An antibody Fv against a coil-containing phage protein

An isoleucine near the end of the target chain, cradled by antibody tyrosines and a leucine, marks this largely helical site. The target is a coil-containing protein from unclassified Caudoviricetes.

Target sequence: MNTKDLNIIRTEHEINAIIFAVDGGWVKRRNLRAKLVDATNRLINERIDALRKEIRKLKAEGKKERDLIGMYSQITMLEIRKI

Starting antibody: VH: DVQLQESGPSLVKPSQTLSLTCSVTGDSVSSNYWSWIRKFPGNRLEYMGYVLFSGSKYYNPSLKSRISITRDTSKNQYYLDLNSVTTEDTATYYCANGNYFYWGQGTLVTVSA VL: DIVLTQSPATLSVTPGNSVSLSCRASQSVEGFLHWYQQKSHESPRLLIKYVSVLESGIPSRFSGSGSGTDFTLSINSVETEDFGMYFCQQNLQKPLTFGGGTKLEIK

Folding the sequences together gives this model.
């Protein structure tokens, strides 16, 4: 497990904090927001890909869908968080 | 157990905005995510979009800027607004919850002059 | 969009016989495939989640199988309460999509 998995919610909070920090500032909010969104979505996709690979591995080892519901649910929750 | 109940007008005129309410009991709209789905005559189902616990939203591109999904956490409700309706928007509208869906009762909305 | 094609559109069966309903995806949906039943004047009801996992309270005569792009809902010894519409649904990729449905009716 790496820190990327623990940081997805914090990445959303980091986006909000950065936007608040530049509120009324000289930085173009649209460009900064787009970059932060892209970085967040990239980390989410990397996490999803890792889970999908692990699911395929576990299915090849004989695990059944009912044993994998937790991982399926994590993927779905990650997908709905993409900005 | 989560219960979902749709409410709103059953008849809307073309070009108006279709507005529906989903009342939620047994869970909070500030947790999880909450969906709208519609079923057309002829049994075709279309996923319309969701509102997330954080207030973030997703809309099916097929509906473009016509759709708005919002929520009121103090009333434990979430809402569908569909602008500029035509007769092709006649459908049974469902609110739904979860990764795999648990459905409300559904409400038929007819768009007719 | 991922298109789910259900076949047949209508399936006539005598109670007591077994049937299989097909759902074919235009691209792999992996294990993100679910089945619903909708009887007349009712809301859809979840039968099977994640291809093969039977929802609590659903009779064991229902089962699901398949992988990738080809999925099957099986009903062993159909009962009169089973007649109605059946839909498959994928949630691997947005927008979420449904199959066109199979109507199960009495022969």
């Amino acid at each position: 497990m790496n820190t990327k998995d623990l940081n997805i919610i914090r990445t959303e909070h980091e986006i909000n904090a950065i936007i608040f920090a530049v509120d009324g500032g000289w930085v173009k909010r649209r460009n900064l927001r787009a970059k932060l969104v892209d970085a967040t979505n990239r980390l989410i996709n990397e996490r999803i890909d890792a889970l999908r690979k692990e699911i395929r591995k576990l299915k090849a080892e004989g695990k059944k869908e009912r044993d994998l519901i937790g991982m399926y649910s994590q993927i779905t929750m990650l997908e709905i968080r993409k900005i | 157990d989560v219960q979902l109940q749709e409410s709103g007008p059953s008849l809307v005129k073309p070009s108006q905005t279709l507005s529906l309410t989903c009342s939620v009991t047994g869970d909070s709209v500030s947790s999880n995510y909450w969906s709208w789905i519609r079923k057309f005559p002829g049994n075709r189902l279309e996923y319309m979009g969701y509102v997330l616990f954080s207030g973030s939203k997703y809309y099916n591109p097929s509906l473009k800027s016509r759709i708005s999904i919002t929520r009121d956490t103090s009333k434990n409700q979430y809402y569908l607004d569909l602008n500029s309706v035509t007769t092709e928007d006649t459908a049974t509208y469902y609110c739904a919850n979860g990764n795999y869906f648990y459905w409300g009762q559904g409400t038929l909305v007819t768009v007719s002059a | 969009d991922i298109v789910l094609t259900q076949s047949p559109a209508t399936l006539s069966v005598t109670p007591g016989n077994s049937v299989s309903l097909s759902c074919r995806a235009s691209q792999s949906v992996e294990g993100f495939l679910h089945w619903y039943q909708q009887k007349s004047h009712e809301s859809p009801r979840l039968l099977i989640k994640y291809v093969s996992v039977l929802e609590s309270g659903i009779p064991s005569r229902f089962s699901g199988s398949g992988s990738g792009t080809d999925f099957t809902l099986s009903i062993n010894s159909v009962e009169t309460e089973d007649f109605g519409m059946y839909f498959c649904q994928q949630n691997l990729q947005k927008p979420l999509t449904f199959g066109g449905g199979t109507k199960l009716e009495i022969k």

The prefixes H: and L: denote the antibody's heavy and light chains, and unprefixed residues belong to the target. Numbering is sequential along each chain. Every structure and outcome here is a computed view of the interface, not a laboratory measurement.

Initially, H:Y33, H:Y50 and H:L52 surround that isoleucine, I80. L:F32 and L:Y50 lie against Y72, L:E30 pairs with R52, and CDR-L2 meets E65. Each variant is made from and compared with the reference, the best design so far.

1. H:S54Y, L:Y50G and L:K94R together are predicted to be very harmful. No reliable pose emerges. In CDR-L2, glycine removes the ring that covers I69 and Y72, a plausible cost, although replacing the CDR-L3 lysine beside E79 or enlarging H:S54 may also matter.

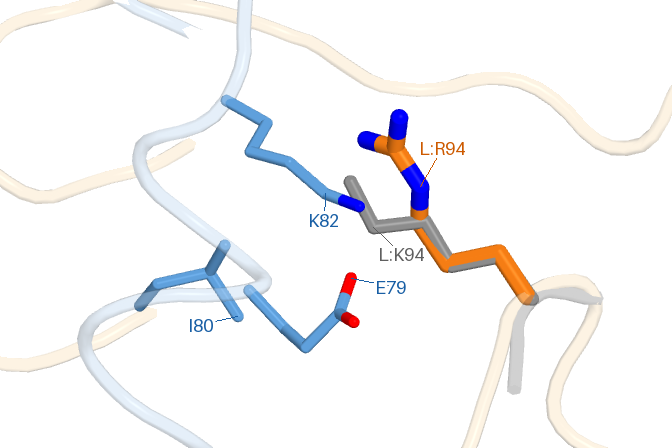
L:K94R overlaid on the reference pose near E79, I80 and K82, with the old side chain gray, the new one orange and target residues blue. In every panel, a dashed line is a polar contact in that particular model; a bond that most other predictions lack is treated as absent in the text.

2. Pairing H:Y50S with L:G31F is predicted to do severe harm. In the reference, H:Y50 of CDR-H2 rests on I80 and hydrogen-bonds to its backbone, while L:G31 of CDR-L1 grazes Y72. The variant's placement is uncertain, but serine may be too short and phenylalanine too bulky.

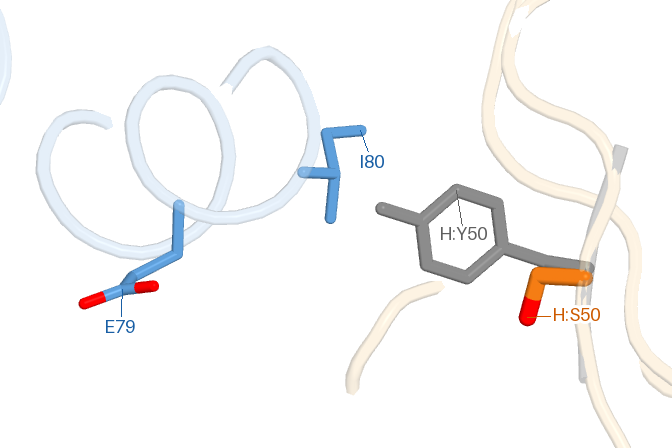
H:Y50S overlaid on the reference pose, beside E79 and I80.

3. The variant carrying L:S52R and L:L92E is predicted to be strongly harmful. It replaces a CDR-L2 serine hydrogen-bonded to E65 and a CDR-L3 leucine at the fringe of R52 and E79. The new charges look complementary to E65 and R52, yet no dependable pose results. Crowding, or repulsion from E79, may contribute.

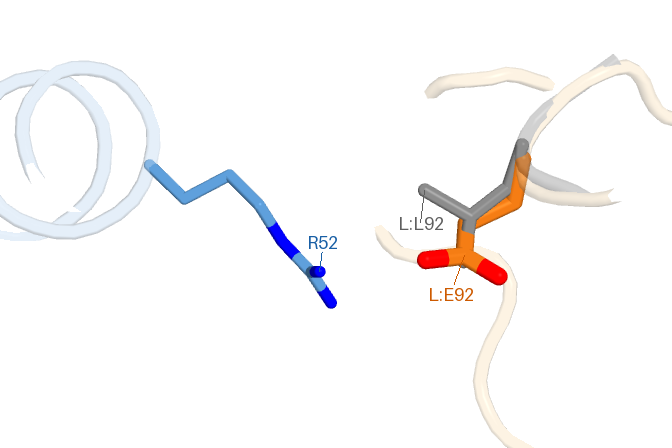
L:L92E overlaid on the reference pose, beside R52.

4. L:F32H, L:V53Q and L:Q93K are jointly predicted to be very harmful. L:F32 in CDR-L1 normally covers Y72 and I75, and L:V53 in CDR-L2 fits against E65, R66 and I69, whereas L:Q93 has no lasting contact. More polar side chains may suit these packing sites poorly, though the new geometry is unresolved.

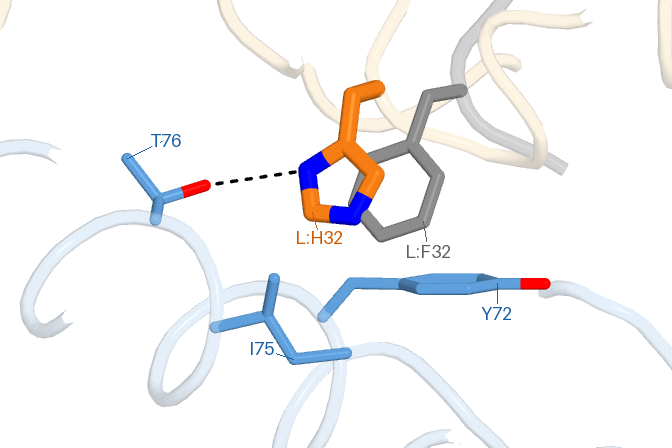
L:F32H with Y72, I75 and T76.

5. Combining H:L52Y, L:L92I and L:P95L is predicted to be helpful, and gives the new reference. Where the CDR-H2 leucine meets only I80, tyrosine spreads across M77, I80 and R81 and hydrogen-bonds to R81. The altered CDR-L3 residues remain peripheral, but nearby L:K94 gains contact with I80 and shifts its hydrogen bond from the backbone of E79 to that of K82. Either loop could account for the benefit.

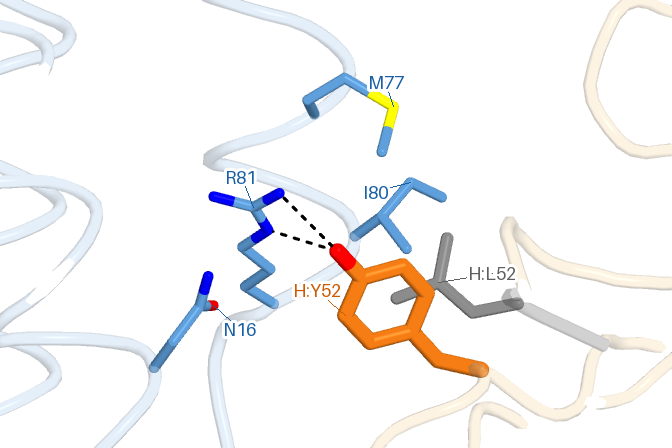
H:L52Y with N16, M77, I80 and R81.

6. For H:G55H, L:E30Q, L:G31L and L:S52H, the prediction is severe harm. Neutral glutamine cannot preserve the salt bridge to R52, and histidine replaces the serine bonded to E65. Both glycines, in CDR-H2 and CDR-L1, also gain bulk. With no trustworthy pose, the cause stays open.

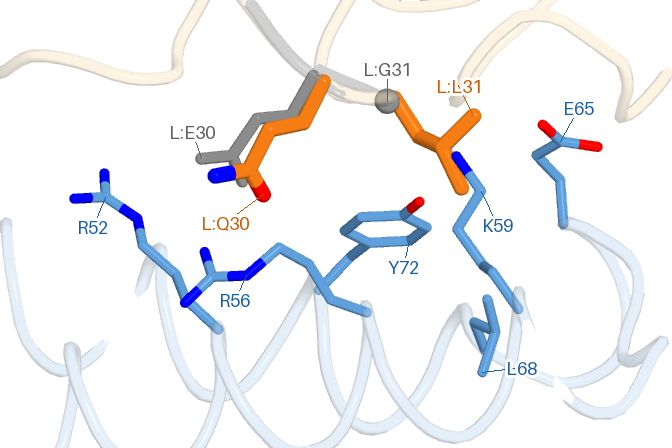
L:G31L and L:E30Q overlaid on the reference pose, near R52, K59, E65 and Y72.

7. H:N32I with L:F32V is predicted to be highly harmful. The complex cannot be modelled reliably. Because H:N32 in CDR-H1 has no stable target contact, suspicion falls on the valine, which offers Y72 and I75 much less surface than a phenyl ring does.

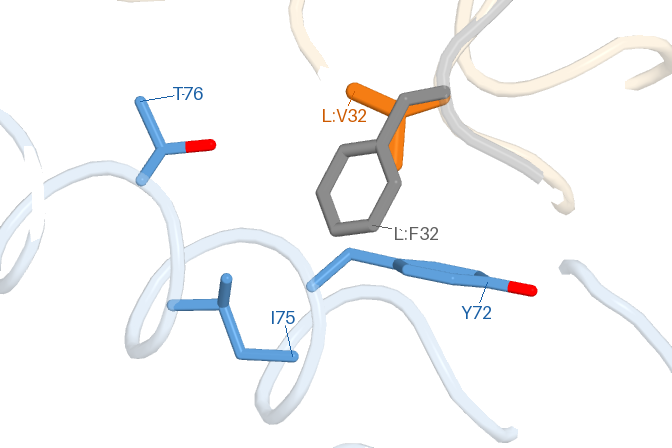
L:F32V overlaid on the reference pose, beside Y72, I75 and T76.

8. The substitutions H:S56T and L:G31T are predicted to be harmful. The CDR-H2 threonine, like the serine, makes no persistent contact. L:T31 brushes K59 as well as Y72, and H:N99 gains a hydrogen bond to S73. These contacts do not explain the decline.

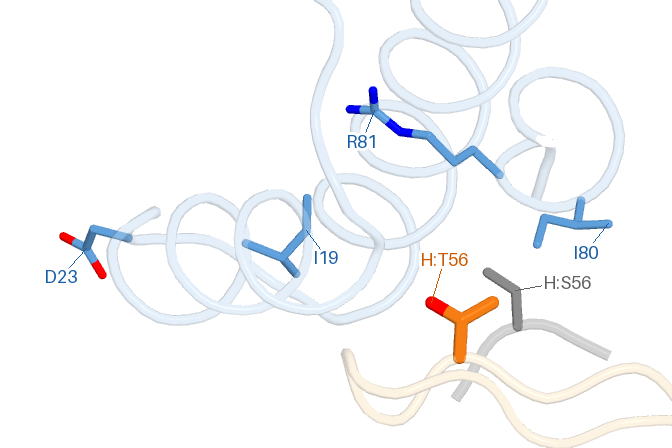
H:S56T with I19, D23, I80 and R81.

9. Together, H:Y50V, L:F32M and L:S52K are predicted to be very harmful. The rings facing I80 and Y72 disappear, along with the hydroxyls that bond to the I80 backbone and to E65. No clear pose remains. Hydrophobicity alone may not replace aromatic shape, though the lysine could also be responsible.

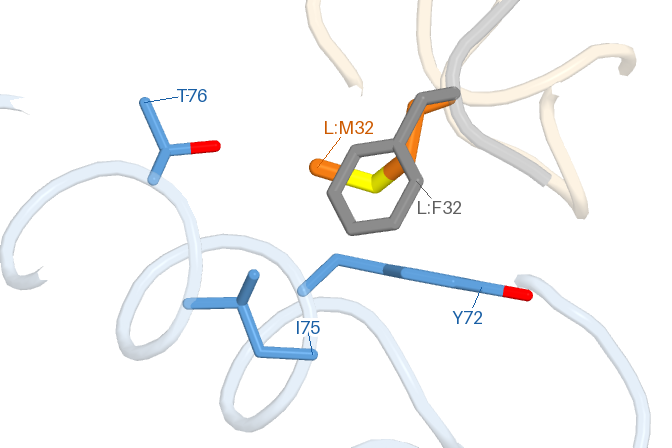
L:F32M overlaid on the reference pose, beside Y72, I75 and T76.

10. A harmful effect is predicted for H:Y52V with L:Y50W. Valine keeps I80 but loses M77 and R81, while tryptophan retains the packing on I69 and Y72. H:Y50 also loses its hydrogen bond to I80, and L:K94 its contact there, suggesting a looser fit at this end of the helix.

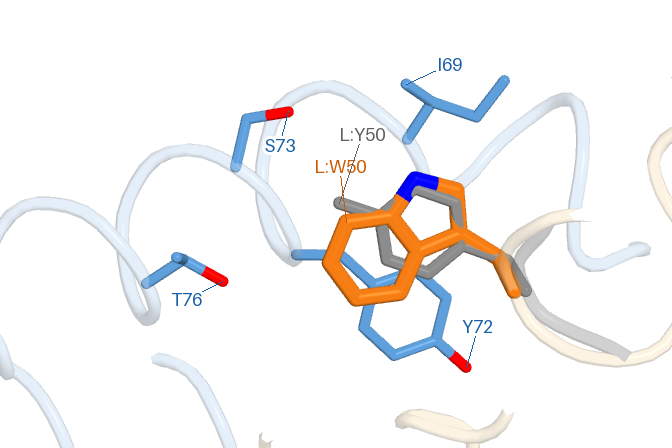
L:Y50W with I69, Y72, S73 and T76.

11. H:Y100L and H:F101Y, both in CDR-H3, are predicted to be helpful and are carried forward. Neither position steadily touches the target before or after. An indirect effect on loop shape or chain pairing is possible, but the contacts offer no explanation.

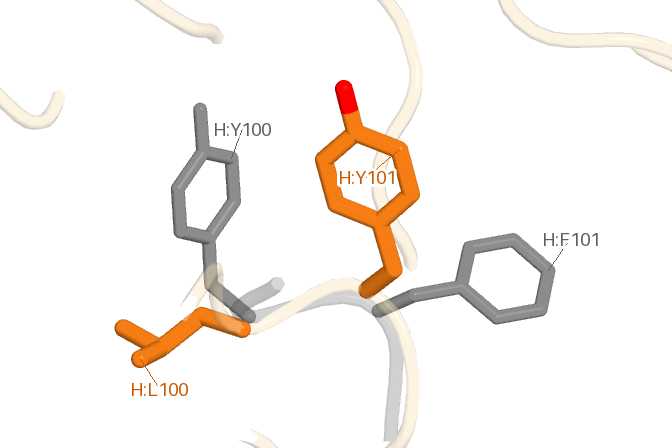
H:Y100L and H:F101Y, with no target residue close enough to draw.

12. Introducing H:N32S and L:G31F is predicted to be strongly harmful. The original residues only skim M77 and Y72, respectively, and the variant has no convincing pose. L:G31F also occurs in variant 2, which suggests, without isolating it, that CDR-L1 accommodates a ring poorly here.

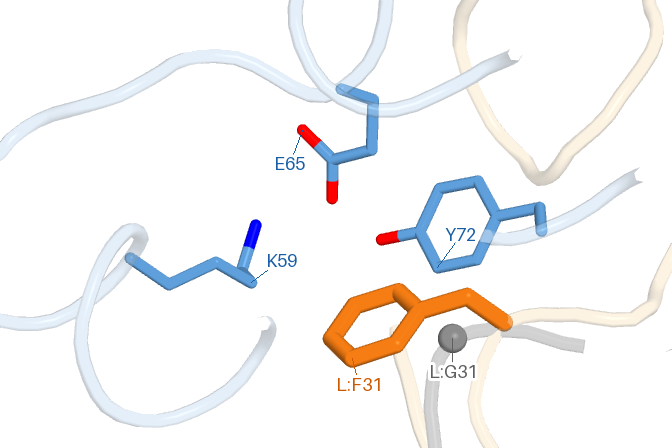
L:G31F with K59, E65 and Y72.

13. H:S56T combined with L:G31R is predicted to be harmful. Unlike glycine, arginine packs against E65 and Y72 and forms a salt bridge with E65, but it also approaches the positive K59. H:T56 makes only glancing contacts, and L:K94 gains packing on K82. Repulsion may offset these gains, or the cost may lie in losing glycine or adding H:T56, both shared with variant 8.

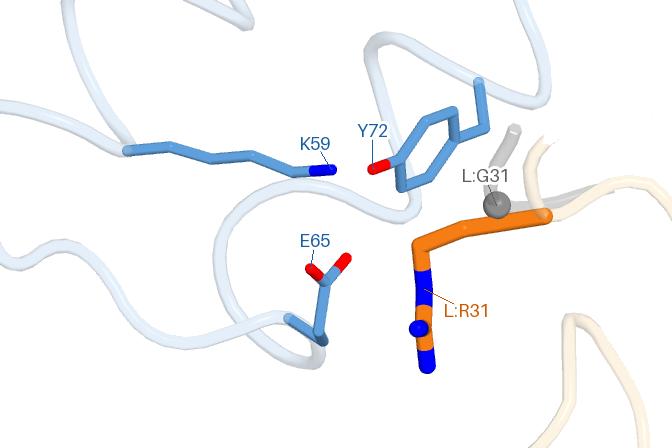
L:G31R with K59, E65 and Y72.

14. The set L:V51I, L:S52D, L:Q93G and L:L96V is predicted to be helpful, and this variant becomes the reference. Both CDR-L2 positions, previously making little or no contact, now pack against E65, despite aspartate's like charge. In CDR-L3, L:G93 grazes E79, L:K94 gains packing on it, and L:V96 has no steady contact. A closer fit in either loop may be responsible.

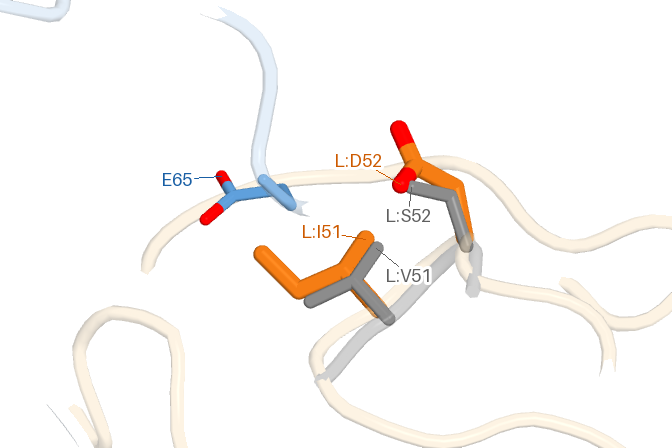
L:S52D and L:V51I beside E65.

15. The reversions H:Y52L, L:I51V and L:D52S are predicted to be harmless, with essentially no change, so the reference stands. Leucine holds I80 and R81, although both it and H:Y33 lose M77. Valine still meets E65, and serine hydrogen-bonds to it. The earlier gains may therefore owe something to the accompanying CDR-L3 substitutions, unless opposing effects cancel here.

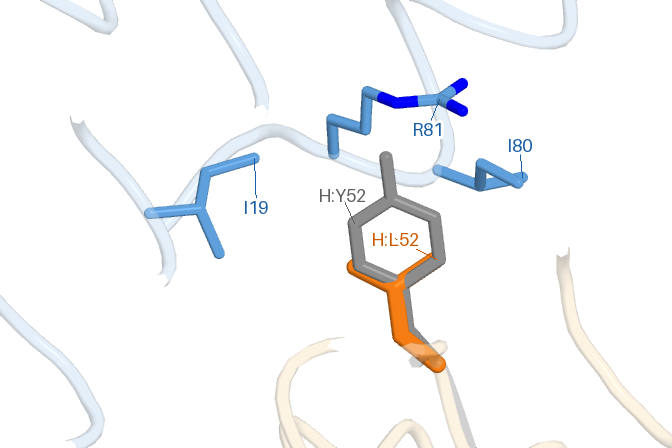
H:Y52L near I19, I80 and R81, with the reference antibody overlaid on the new pose.

16. Harm is predicted when L:G93S accompanies L:K94M. Serine loses the faint contact with E79. Methionine still lies against E79 but gives up K82, having no amino group to bond with its backbone. H:Y50 also loses its hydrogen bond to I80, so weaker backbone recognition is a plausible cause.

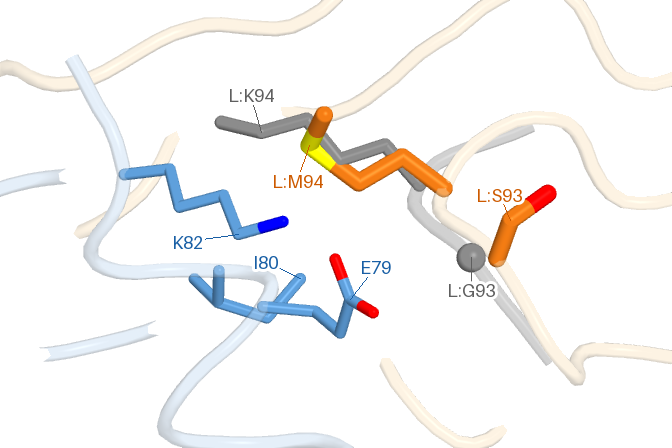
L:K94M and L:G93S with E79, I80 and K82.

17. H:N32D, H:Y52L, L:F32G and L:V53L are predicted to be very harmful in combination. No reliable pose is found. Since H:Y52L is tolerated in variant 15, stripping the ring from Y72 and I75 is a likelier cause, though added charge near M77 or bulk near I69 may contribute.

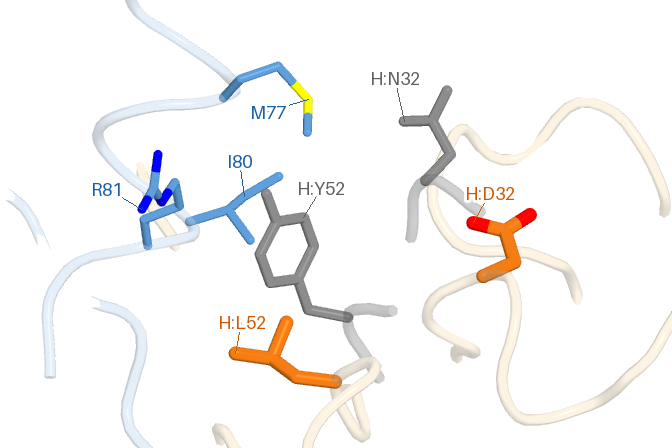
H:Y52L and H:N32D with M77, I80 and R81.

The best design is variant 14, whose interface is confidently modelled and predicted to be far better than the starting one. It carries H:L52Y, H:Y100L, H:F101Y, L:V51I, L:S52D, L:L92I, L:Q93G, L:P95L and L:L96V.

Final sequence: VH: DVQLQESGPSLVKPSQTLSLTCSVTGDSVSSNYWSWIRKFPGNRLEYMGYVYFSGSKYYNPSLKSRISITRDTSKNQYYLDLNSVTTEDTATYYCANGNLYYWGQGTLVTVSA VL: DIVLTQSPATLSVTPGNSVSLSCRASQSVEGFLHWYQQKSHESPRLLIKYIDVLESGIPSRFSGSGSGTDFTLSINSVETEDFGMYFCQQNIGKLVTFGGGTKLEIK

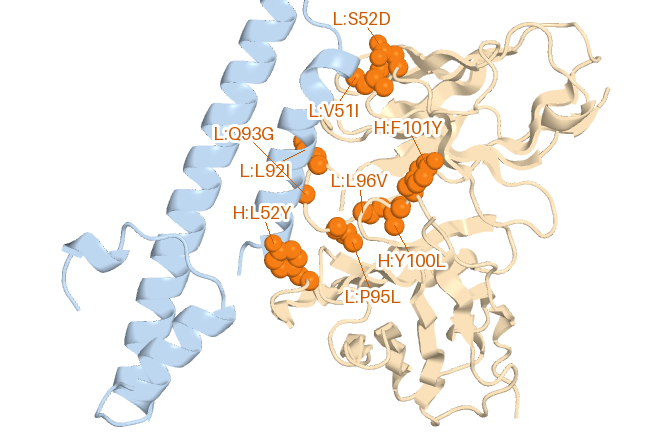
The whole final complex, with the target pale blue, the antibody pale orange and side chains that differ from the start as orange spheres.

The predictions favor aromatic cover along the target helix: H:Y33 and H:Y50 around I80, and L:F32 and L:Y50 around Y72, with nonpolar L:V53 beside I69. They also favor keeping acidic L:E30 opposite R52 and the hydrogen-bond donors H:Y50 and L:K94 against the backbone at I80 and K82. Heavy position 52 accepts tyrosine or leucine, while E65 accommodates valine or isoleucine at light position 51 and serine or aspartate at 52.

The changes to avoid are removing the rings of H:Y50, L:F32 or L:Y50, enlarging L:G31, replacing L:K94, and placing a large or basic side chain at light position 52. Because every variant combines substitutions, these preferences are inferred from patterns, and none is established for a single residue.